# Designing a nanobody against a cyanobacterial DUF2294 protein

The target was a DUF2294 domain-containing protein from unclassified Cyanobacteriota, and the binder was a nanobody (VHH) of 116 residues.

Target sequence: MDTNEVELSRSQIPAFPTREQLESTLSRHVQSLYASLLGQQPDDTTCQLLDTRLAFFLENAITQPERLLFESDRKELAQQVRSSLDEILQPRLQALIEAMVNVSVCDLLTSAQLETRRISIIAILAERPKTNNSPNQQID

Starting nanobody: QVQLQESGGGLVQAGGSLRLSCAASGNTSGVLLMGWYRQAPGKEREFVAGIVRGETIYADSVKGRFTISRDNAKNTVYLQMNSLKPEDTAVYYCAALDLDEAKFYWGQGTQVTVSS

Folding the sequences together gives this model.
């Protein structure tokens, strides 16, 4: 009983994701977060982990109210809507990232380009997430 | 806290009209955007029309057919839907974006069905 429980625990611990698996999982969860909160989602979400930084790139991620305001030359109102959405999203993004990588987020930087409908998100992590990849230079 | 209650949905013949109402209650002083989204079966929720700081915006698919208006004394937003098409069939949701609470509020939805 006790030996089997310890062996199962130990045999399940080494299942850290690869860097690629972690990136894919984060991308899916960010995509789902946008859908659940805003009622629509980006066309594409990608994620890259580089050392202690996560970068997300979201295509066609600007909401329809933002686009319509921007296209009608009401850019200041579009920015106010964007700022409100960022305030809604940022604590949820931070919590989601921390849950997936098991390290703290020190800073979360978001930039939106309303004209091209793109959002970039940079998370600065307190340390490297644990992954099952070989320790390599980040050239590949 | 903002609560939204939609009304005015129903069955209507193509070419007909409906007027939706959304009554907002609670603390609405921080609401930046108030408006309407819709969701057809199996599709993502999409924006229909809204008011942001007194400015109206409309999705291209409803421009010229739908008119959004607000009665500030009643805290109510109206969507007048004219020249309805079967493609307008959906559950219509009232939505409010509140700056002070940093929250996007949704109503329960009202069904609009346009028959040919």
């Amino acid at each position: 009983m006790d030996t089997n429980e310890v062996e199962l625990s130990r045999s399940q611990i080494p299942a850290f994701p690869t860097r690629e698996q972690l990136e894919s999982t984060l991308s899916r969860h960010v995509q789902s977060l946008y859908a659940s909160l805003l009622g629509q989602q980006p066309d594409d979400t990608t994620c890259q982990l580089l050392d202690t930084r996560l970068a997300f790139f979201l295509e066609n991620a600007i909401t329809q109210p933002e686009r319509l305001l921007f296209e009608s030359d009401r850019k200041e109102l579009a920015q106010q809507v964007r700022s409100s959405l960022d305030e809604i999203l940022q604590p949820r993004l931070q919590a989601l990232i921390e849950a997936m990588v098991n390290v703290s987020v020190c800073d979360l930087l978001t930039s939106a380009q309303l004209e091209t409908r793109r959002i970039s998100i940079i998370a600065i992590l307190a340390e490297r997430p644990k992954t099952n990849n070989s320790p390599n230079q980040q050239i590949d | 806290q903002v609560q939204l209650q939609e009304s005015g949905g129903g069955l209507v013949q193509a070419g007909g009209s409906l007027r939706l109402s959304c009554a907002a209650s609670g603390n609405t002083s921080g609401v930046l955007l108030m408006g309407w989204y819709r969701q057809a079966p199996g599709k993502e929720r999409e924006f229909v029309a809204g008011i942001v700081r007194g400015e109206t915006i409309y999705a291209d698919s409803v421009k010229g057919r739908f008119t959004i208006s607000r009665d500030n004394a009643k805290n109510t937003v109206y969507l007048q839907m004219n020249s309805l098409k079967p493609e307008d069939t959906a559950v219509y949701y009232c939505a409010a974006l509140d700056l002070d609470e940093a929250k996007f509020y949704w109503g329960q939805g009202t069904q609009v069905t346009v028959s040919s």

The site was mostly helical, with nonpolar target residues such as Leu37, Pro65, Leu68, Leu69, Leu77, Val81 and Leu85 alongside polar ones such as Arg74, Gln80 and Ser84. The starting nanobody engaged the target through its three CDR loops and framework residues Arg45 and Phe47.

All structures and outcomes here were computed by prediction, and none was measured in an assay. Numbering is sequential along each chain. Residues belong to the nanobody unless identified as the target's. Each variant was made from, and compared with, the best design so far, called the current lead.

## 1. L32T + K103I

L32T + K103I was predicted to impair binding. Leu32 in CDR1 had rested against target Gln80 and Val81, whereas the smaller threonine found no consistent partner. CDR3 position 103 only grazed target Ile88 with either side chain, and Thr56 lost its backbone hydrogen bond to target Arg74. The missing leucine contact was a plausible cause, though not an isolated one.

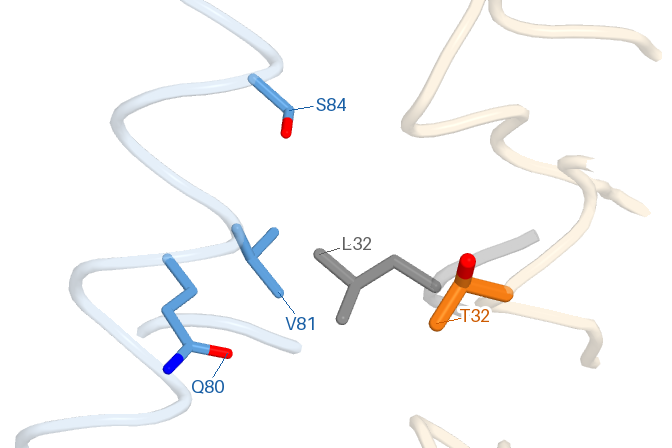
L32T beside target Gln80, Val81 and Ser84, with the old side chain gray, the new one orange and target residues blue. These views use one predicted model apiece and draw its polar contacts as dashes; the text counts only contacts that most of the models share.

## 2. L33P + Y58D

The calculation strongly disfavored L33P + Y58D. Leu33 in CDR1 had covered target Pro65, and Tyr58 in CDR2 had brushed target Leu68. The variant could not be placed reliably on the target. Proline restricts the backbone and aspartate replaces an aromatic ring with a charge, so either might have been responsible.

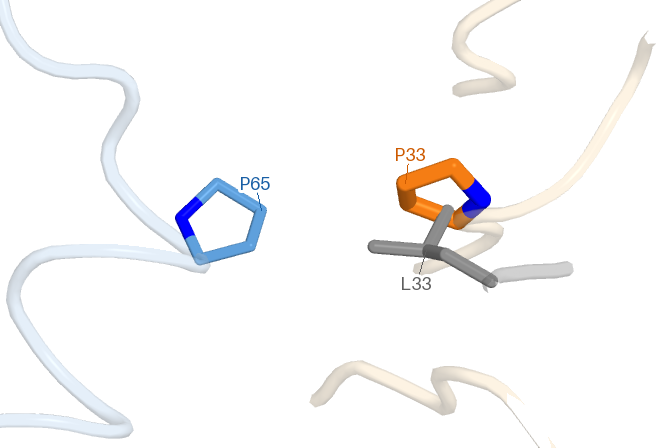
L33P near target Pro65.

## 3. I57M

With I57M alone, the modelled interface deteriorated sharply. Ile57 in CDR2 had nestled against target Pro65, Leu68 and Leu69, but methionine left the binding mode uncertain. Both side chains are hydrophobic, which suggested that this patch suited the compact, branched shape of isoleucine better than a long, flexible chain.

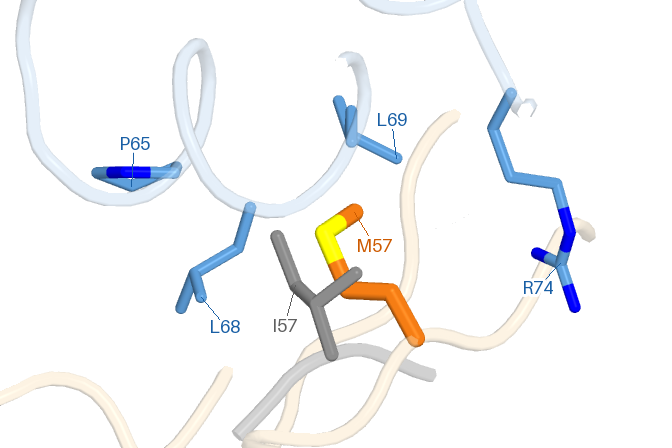
I57M among target Pro65, Leu68, Leu69 and Arg74.

## 4. E55D + L97R

E55D + L97R was predicted to impair binding severely, and no dependable arrangement emerged. Glu55 in CDR2 had formed a salt bridge with target Arg74 and touched target Leu77, while Leu97 in CDR3 had lain against target Ser84 and Leu85. Aspartate shortened the acid's reach, and arginine brought a bulky charge to a partly nonpolar surface. Their effects could not be separated.

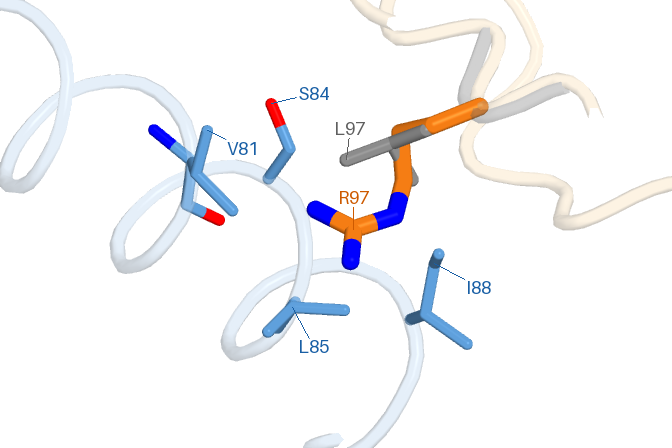
L97R, with the variant overlaid on the earlier pose, near target Val81, Ser84, Leu85 and Ile88.

## 5. L32K + I57T

L32K + I57T was heavily disfavored by the calculation, which again gave no trustworthy docking. The pair replaced nonpolar side chains facing target Gln80 and Val81 (position 32) and target Pro65, Leu68 and Leu69 (position 57). Threonine is branched like isoleucine but smaller and polar, so it may have covered its patch poorly. The new lysine charge could also have contributed.

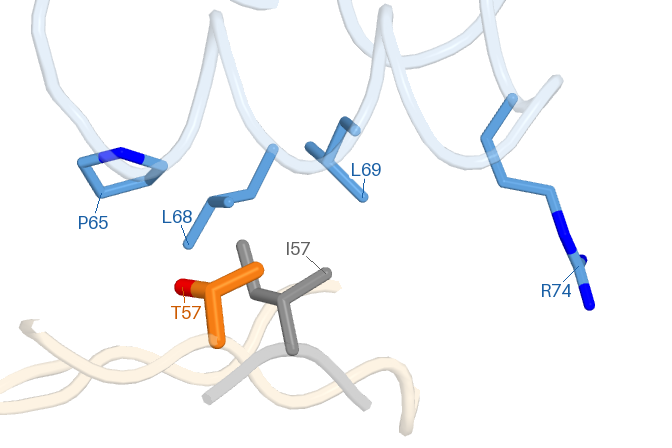
I57T beside target Pro65, Leu68, Leu69 and Arg74.

## 6. T56H + F104H

The modelled interface improved with T56H + F104H, and this variant became the current lead. CDR2 position 56 kept its backbone hydrogen bond to target Arg74. In CDR3, Phe104 had leaned on target Leu85, whereas His104 lay against target Leu38 and Gly39 and hydrogen-bonded to the backbone of target Leu37 and Leu38. Ala102 also gained contact with target Arg92, and Val52 left target Leu69.

Histidine offers a flat ring with nitrogens that can pair with exposed backbone. That was an attractive explanation, although neither substitution was tested alone.

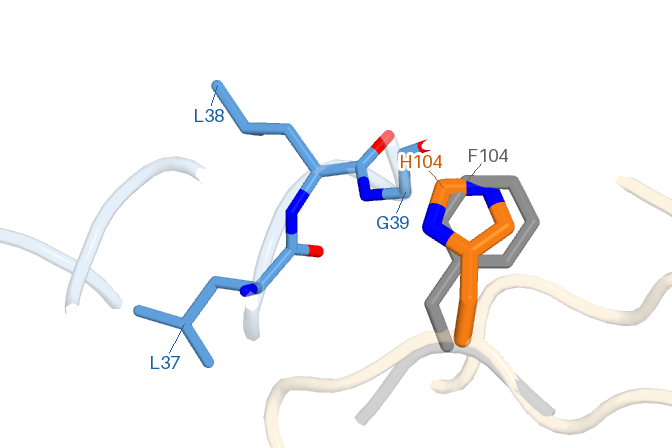
F104H, with the old binder overlaid on the new pose, near target Leu37, Leu38 and Gly39.

## 7. L33T + L97I

The calculation disfavored L33T + L97I. Thr33 did not maintain the leucine's contact with target Pro65. Ile97 only skimmed target Leu37 and Leu85, where Leu97 had sat firmly against the latter. Asp100 gained a backbone hydrogen bond to target Arg92, but His56 lost its own to target Arg74. Both new side chains branch close to the backbone and may have lacked the necessary reach.

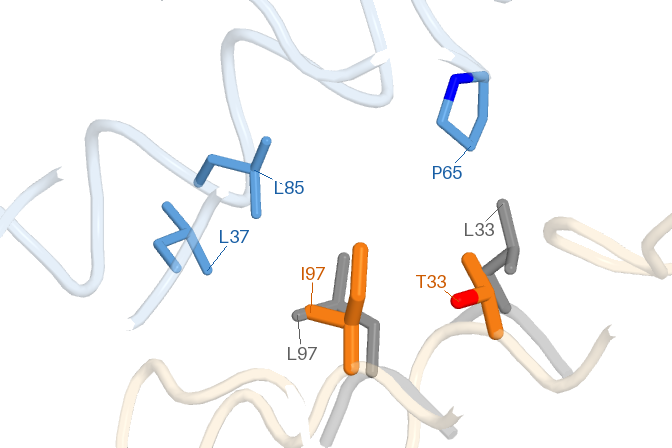
L97I and L33T near target Leu37, Pro65 and Leu85.

## 8. R53K + K103R

R53K + K103R was predicted to improve binding and was carried forward. In the lead, Arg53 of CDR2 had touched target Leu77 and hydrogen-bonded to target Ser84. Lys53 gave up that bond and lay along target Leu77 and Gln80. Position 103 stayed on the fringe of target Ser36 and Leu37. Both substitutions conserved positive charge, and the contacts did not clearly explain the gain.

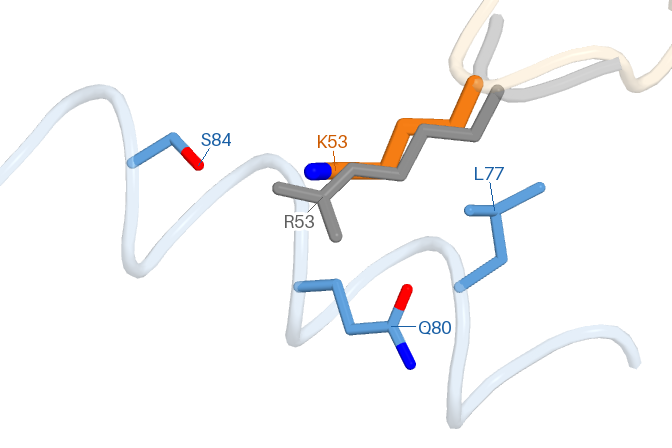
R53K beside target Leu77, Gln80 and Ser84.

## 9. L97Q

The single substitution L97Q was favored by the calculation and joined the lead. Gln97 preserved the contact with target Leu85 and added a hydrogen bond to the backbone of target Leu37, a bond that His104 relinquished. Leu32 gained contact with target Ser84, and Lys53 formed a hydrogen bond to that serine.

Glutamine probably suited this spot because its methylene groups could rest on a leucine while its neutral amide reached the target's backbone.

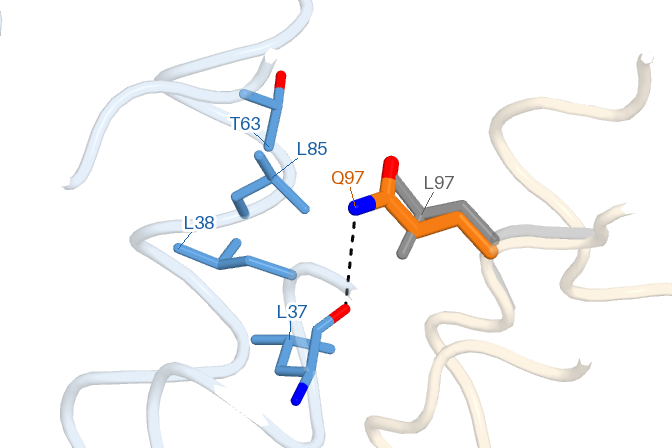
L97Q among target Leu37, Leu38, Thr63 and Leu85.

## 10. V52Y + R103Y

V52Y + R103Y made the modelled interface deteriorate markedly. Val52 in CDR2 had touched target Val81. Tyr52 spread over target Leu77, Gln80 and Val81 and hydrogen-bonded to target Ser84 and the backbone of target Gln80. Tyr103 remained peripheral, and His104 gained a bond to the backbone of target Leu38.

However, Lys53 lost its hold on target Leu77, Gln80 and Ser84. Tyr52 seemed to have displaced its neighbor, though removing Arg103 may also have been costly.

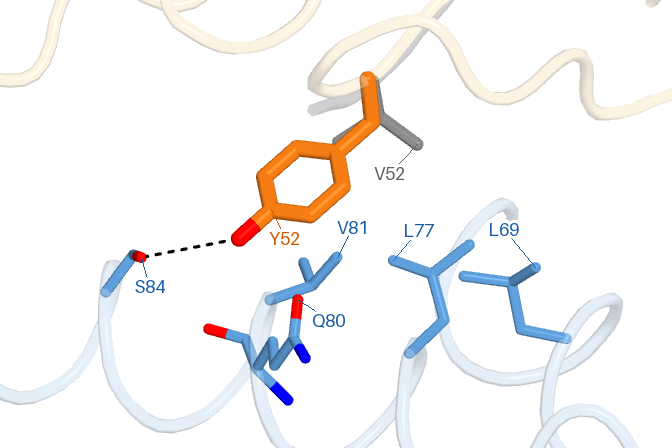
V52Y among target Leu69, Leu77, Gln80, Val81 and Ser84.

## 11. L32W

On its own, L32W was predicted to impair binding greatly. Leu32 had lain against target Ser84 and Leu85, and tryptophan shifted toward target Val81 while retaining the leucine contact. Lys53 parted from target Gln80 and Ser84, and His104 lost a backbone-to-backbone hydrogen bond with target Ser36. New contacts from Val52, Glu101 and His104 did not compensate. The large ring probably disturbed the fit of the surrounding loops.

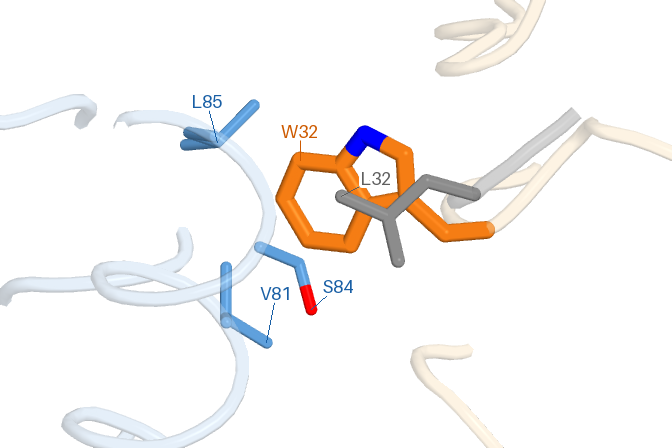
L32W against target Val81, Ser84 and Leu85.

## 12. D100Q + A102S

The modelled interface deteriorated with D100Q + A102S, both in CDR3. Asp100 had been loosely near target Arg92, and glutamine had no lasting contact. Position 102 moved from target Arg92 to Ile88, while Lys53 lost its bond to target Ser84. Removing an acid near the arginine may have mattered, as may placing a hydroxyl against a nonpolar residue.

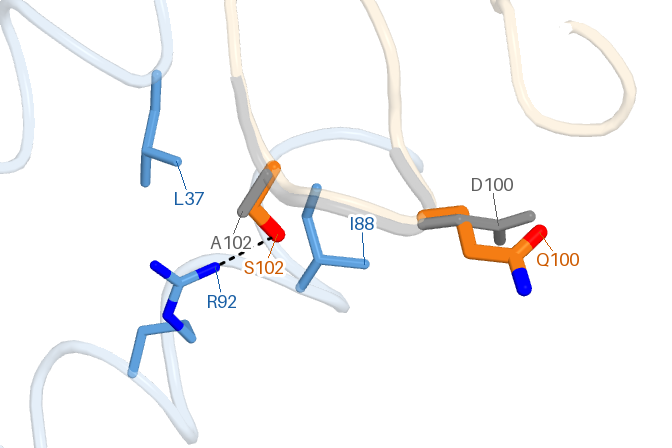
A102S and D100Q near target Leu37, Ile88 and Arg92.

## 13. Y58M + R103Y

Y58M + R103Y was strongly disfavored by the calculation. Met58, like the tyrosine, scarcely met target Leu68. Tyr103 left the edge of target Ser36 and Leu37 and settled on target Arg92, which Ala102 no longer touched. Leu32 lost target Ser84, and His56 lost its backbone bond to target Arg74. Both variants containing R103Y had fared much worse than the lead, casting suspicion on that substitution without isolating it.

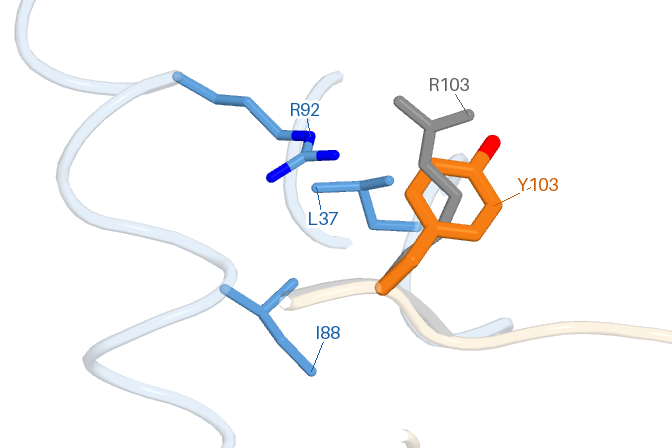
R103Y, with the old binder overlaid on the new pose, near target Leu37, Ile88 and Arg92.

## 14. L99A + A102I

Binding was predicted to be impaired by L99A + A102I. Leu99 in CDR3 had rested on target Ile88, whereas alanine hardly reached target Leu85 or Ile88. Ile102 kept target Arg92 and extended to the target's Leu33, Leu37, Ile88 and Leu89. Gln97 exchanged its packing against target Leu85 for target Leu37. The broader contact at 102 apparently failed to offset the shortened side chain at 99, or itself unsettled the loop.

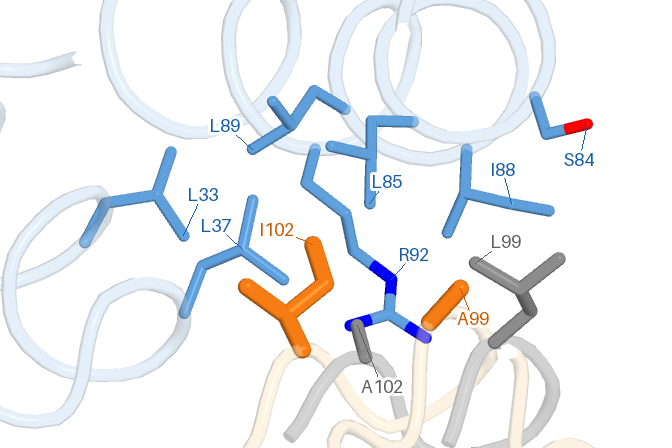
A102I and L99A among target Leu33, Leu37, Ser84, Leu85, Ile88, Leu89 and Arg92.

## 15. E55R

E55R left predicted binding essentially unchanged, and the lead kept Glu55. The salt bridge with target Arg74 gave way to two positive charges in proximity, while contact with target Leu77 persisted. Ile57 traded target Pro65 for Leu68. Tolerance of a charge reversal suggested that the salt bridge contributed little, and that either long side chain could cover the leucine.

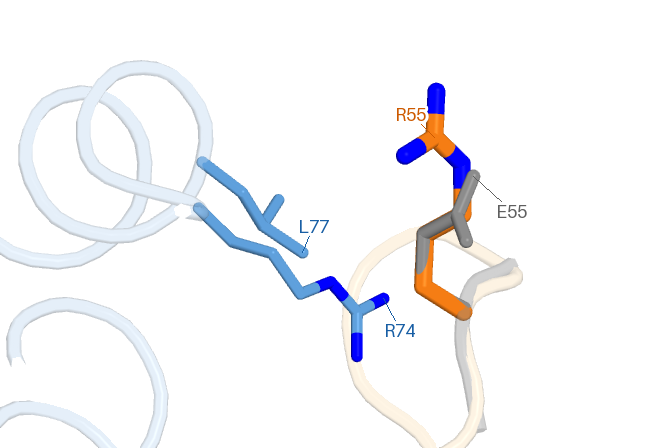
E55R beside target Arg74 and Leu77.

## 16. Q97K + L99F

With Q97K + L99F, the modelled interface deteriorated drastically and the nanobody's placement became unreliable. Gln97 had linked target Leu85 and the backbone of target Leu37, and Leu99 had covered target Ile88. Lysine echoed the earlier arginine at 97, hinting that positive charge was unwelcome there. Both came with a second substitution, however, and here the bulkier phenylalanine might have been at fault.

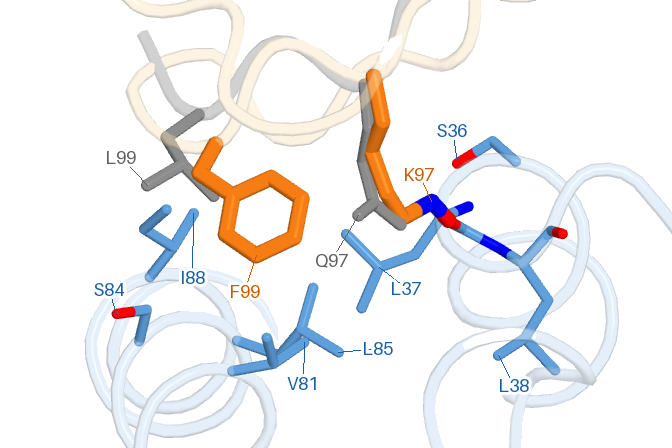
L99F and Q97K near target Ser36, Leu37, Leu38, Val81, Ser84, Leu85 and Ile88.

## 17. K53R

The calculation was indifferent to K53R, so Lys53 stayed. Arginine retained the contact with target Leu77 and the hydrogen bond to target Ser84, but not the contact with target Gln80. Either long, basic residue appeared adequate. This hinted that K103R had contributed to the gain in variant 8, although the background had since changed.

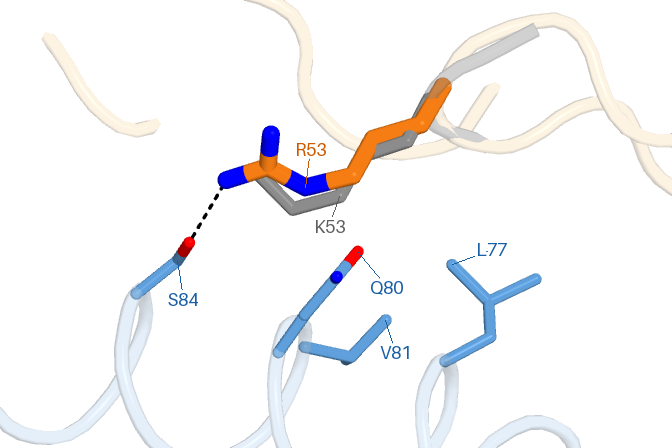
K53R beside target Leu77, Gln80, Val81 and Ser84.

## 18. L99M + R103P

L99M + R103P was predicted to impair binding substantially, and the nanobody shifted on the target. Met99 left target Ile88 and only brushed target Ser84 and Glu87. Pro103 moved from the edge of target Ser36 and Leu37 to that of target Ile88 and Arg92. Leu32 lost target Ser84 and Leu85, and Arg45 lost a backbone bond to target Gln64, despite new contacts from Leu32, Val52 and Lys53. Proline may have reshaped CDR3, but methionine's share was unresolved.

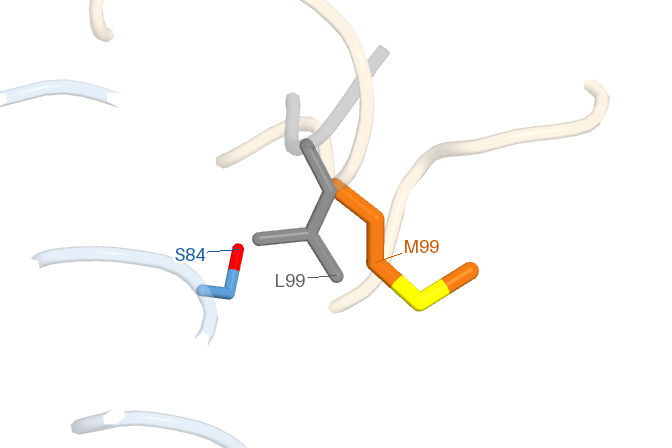
L99M, with the old binder overlaid on the new pose, near target Ser84.

## The final design

The best design was variant 9, carrying R53K + T56H + L97Q + K103R + F104H. The calculation strongly favored it over the starting nanobody and modelled its interface with confidence.

Final nanobody: QVQLQESGGGLVQAGGSLRLSCAASGNTSGVLLMGWYRQAPGKEREFVAGIVKGEHIYADSVKGRFTISRDNAKNTVYLQMNSLKPEDTAVYYCAAQDLDEARHYWGQGTQVTVSS

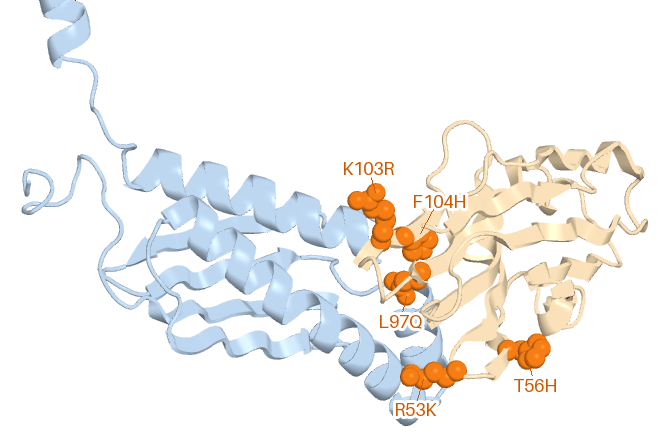
The final complex, with the target pale blue, the binder pale orange and side chains differing from the start as orange spheres.

## What this target wants from a binder

The predictions favored medium-sized aliphatic side chains over the target's helices: Leu32 on target Ser84 and Leu85, Leu33 on target Pro65, Val52 on target Val81, Ile57 on target Pro65 and Leu69, and Leu99 on target Ile88. Framework Arg45, Phe47 and Trp106 added contacts around target Gln64 and Gly39 but were never varied.

Near target Ser36 to Gly39, the predictions favored neutral polar groups able to meet the backbone. Gln97 had the clearest support, while His104 arrived together with His56. Position 53 accepted lysine or arginine, and position 55 accepted glutamate or arginine. The leading design also kept Asp100, a small Ala102 and Arg103, though none was tested alone.

The clearest substitutions to avoid were tryptophan at 32 and methionine at 57. Paired substitutions also cautioned against positive charge at 97, tyrosine at 52 or 103, proline at 33 or 103, and shrinking the interface leucines. Extra contacts at one position often came with losses at its neighbors, and the predictions favored side chains that preserved the fit of the whole interface.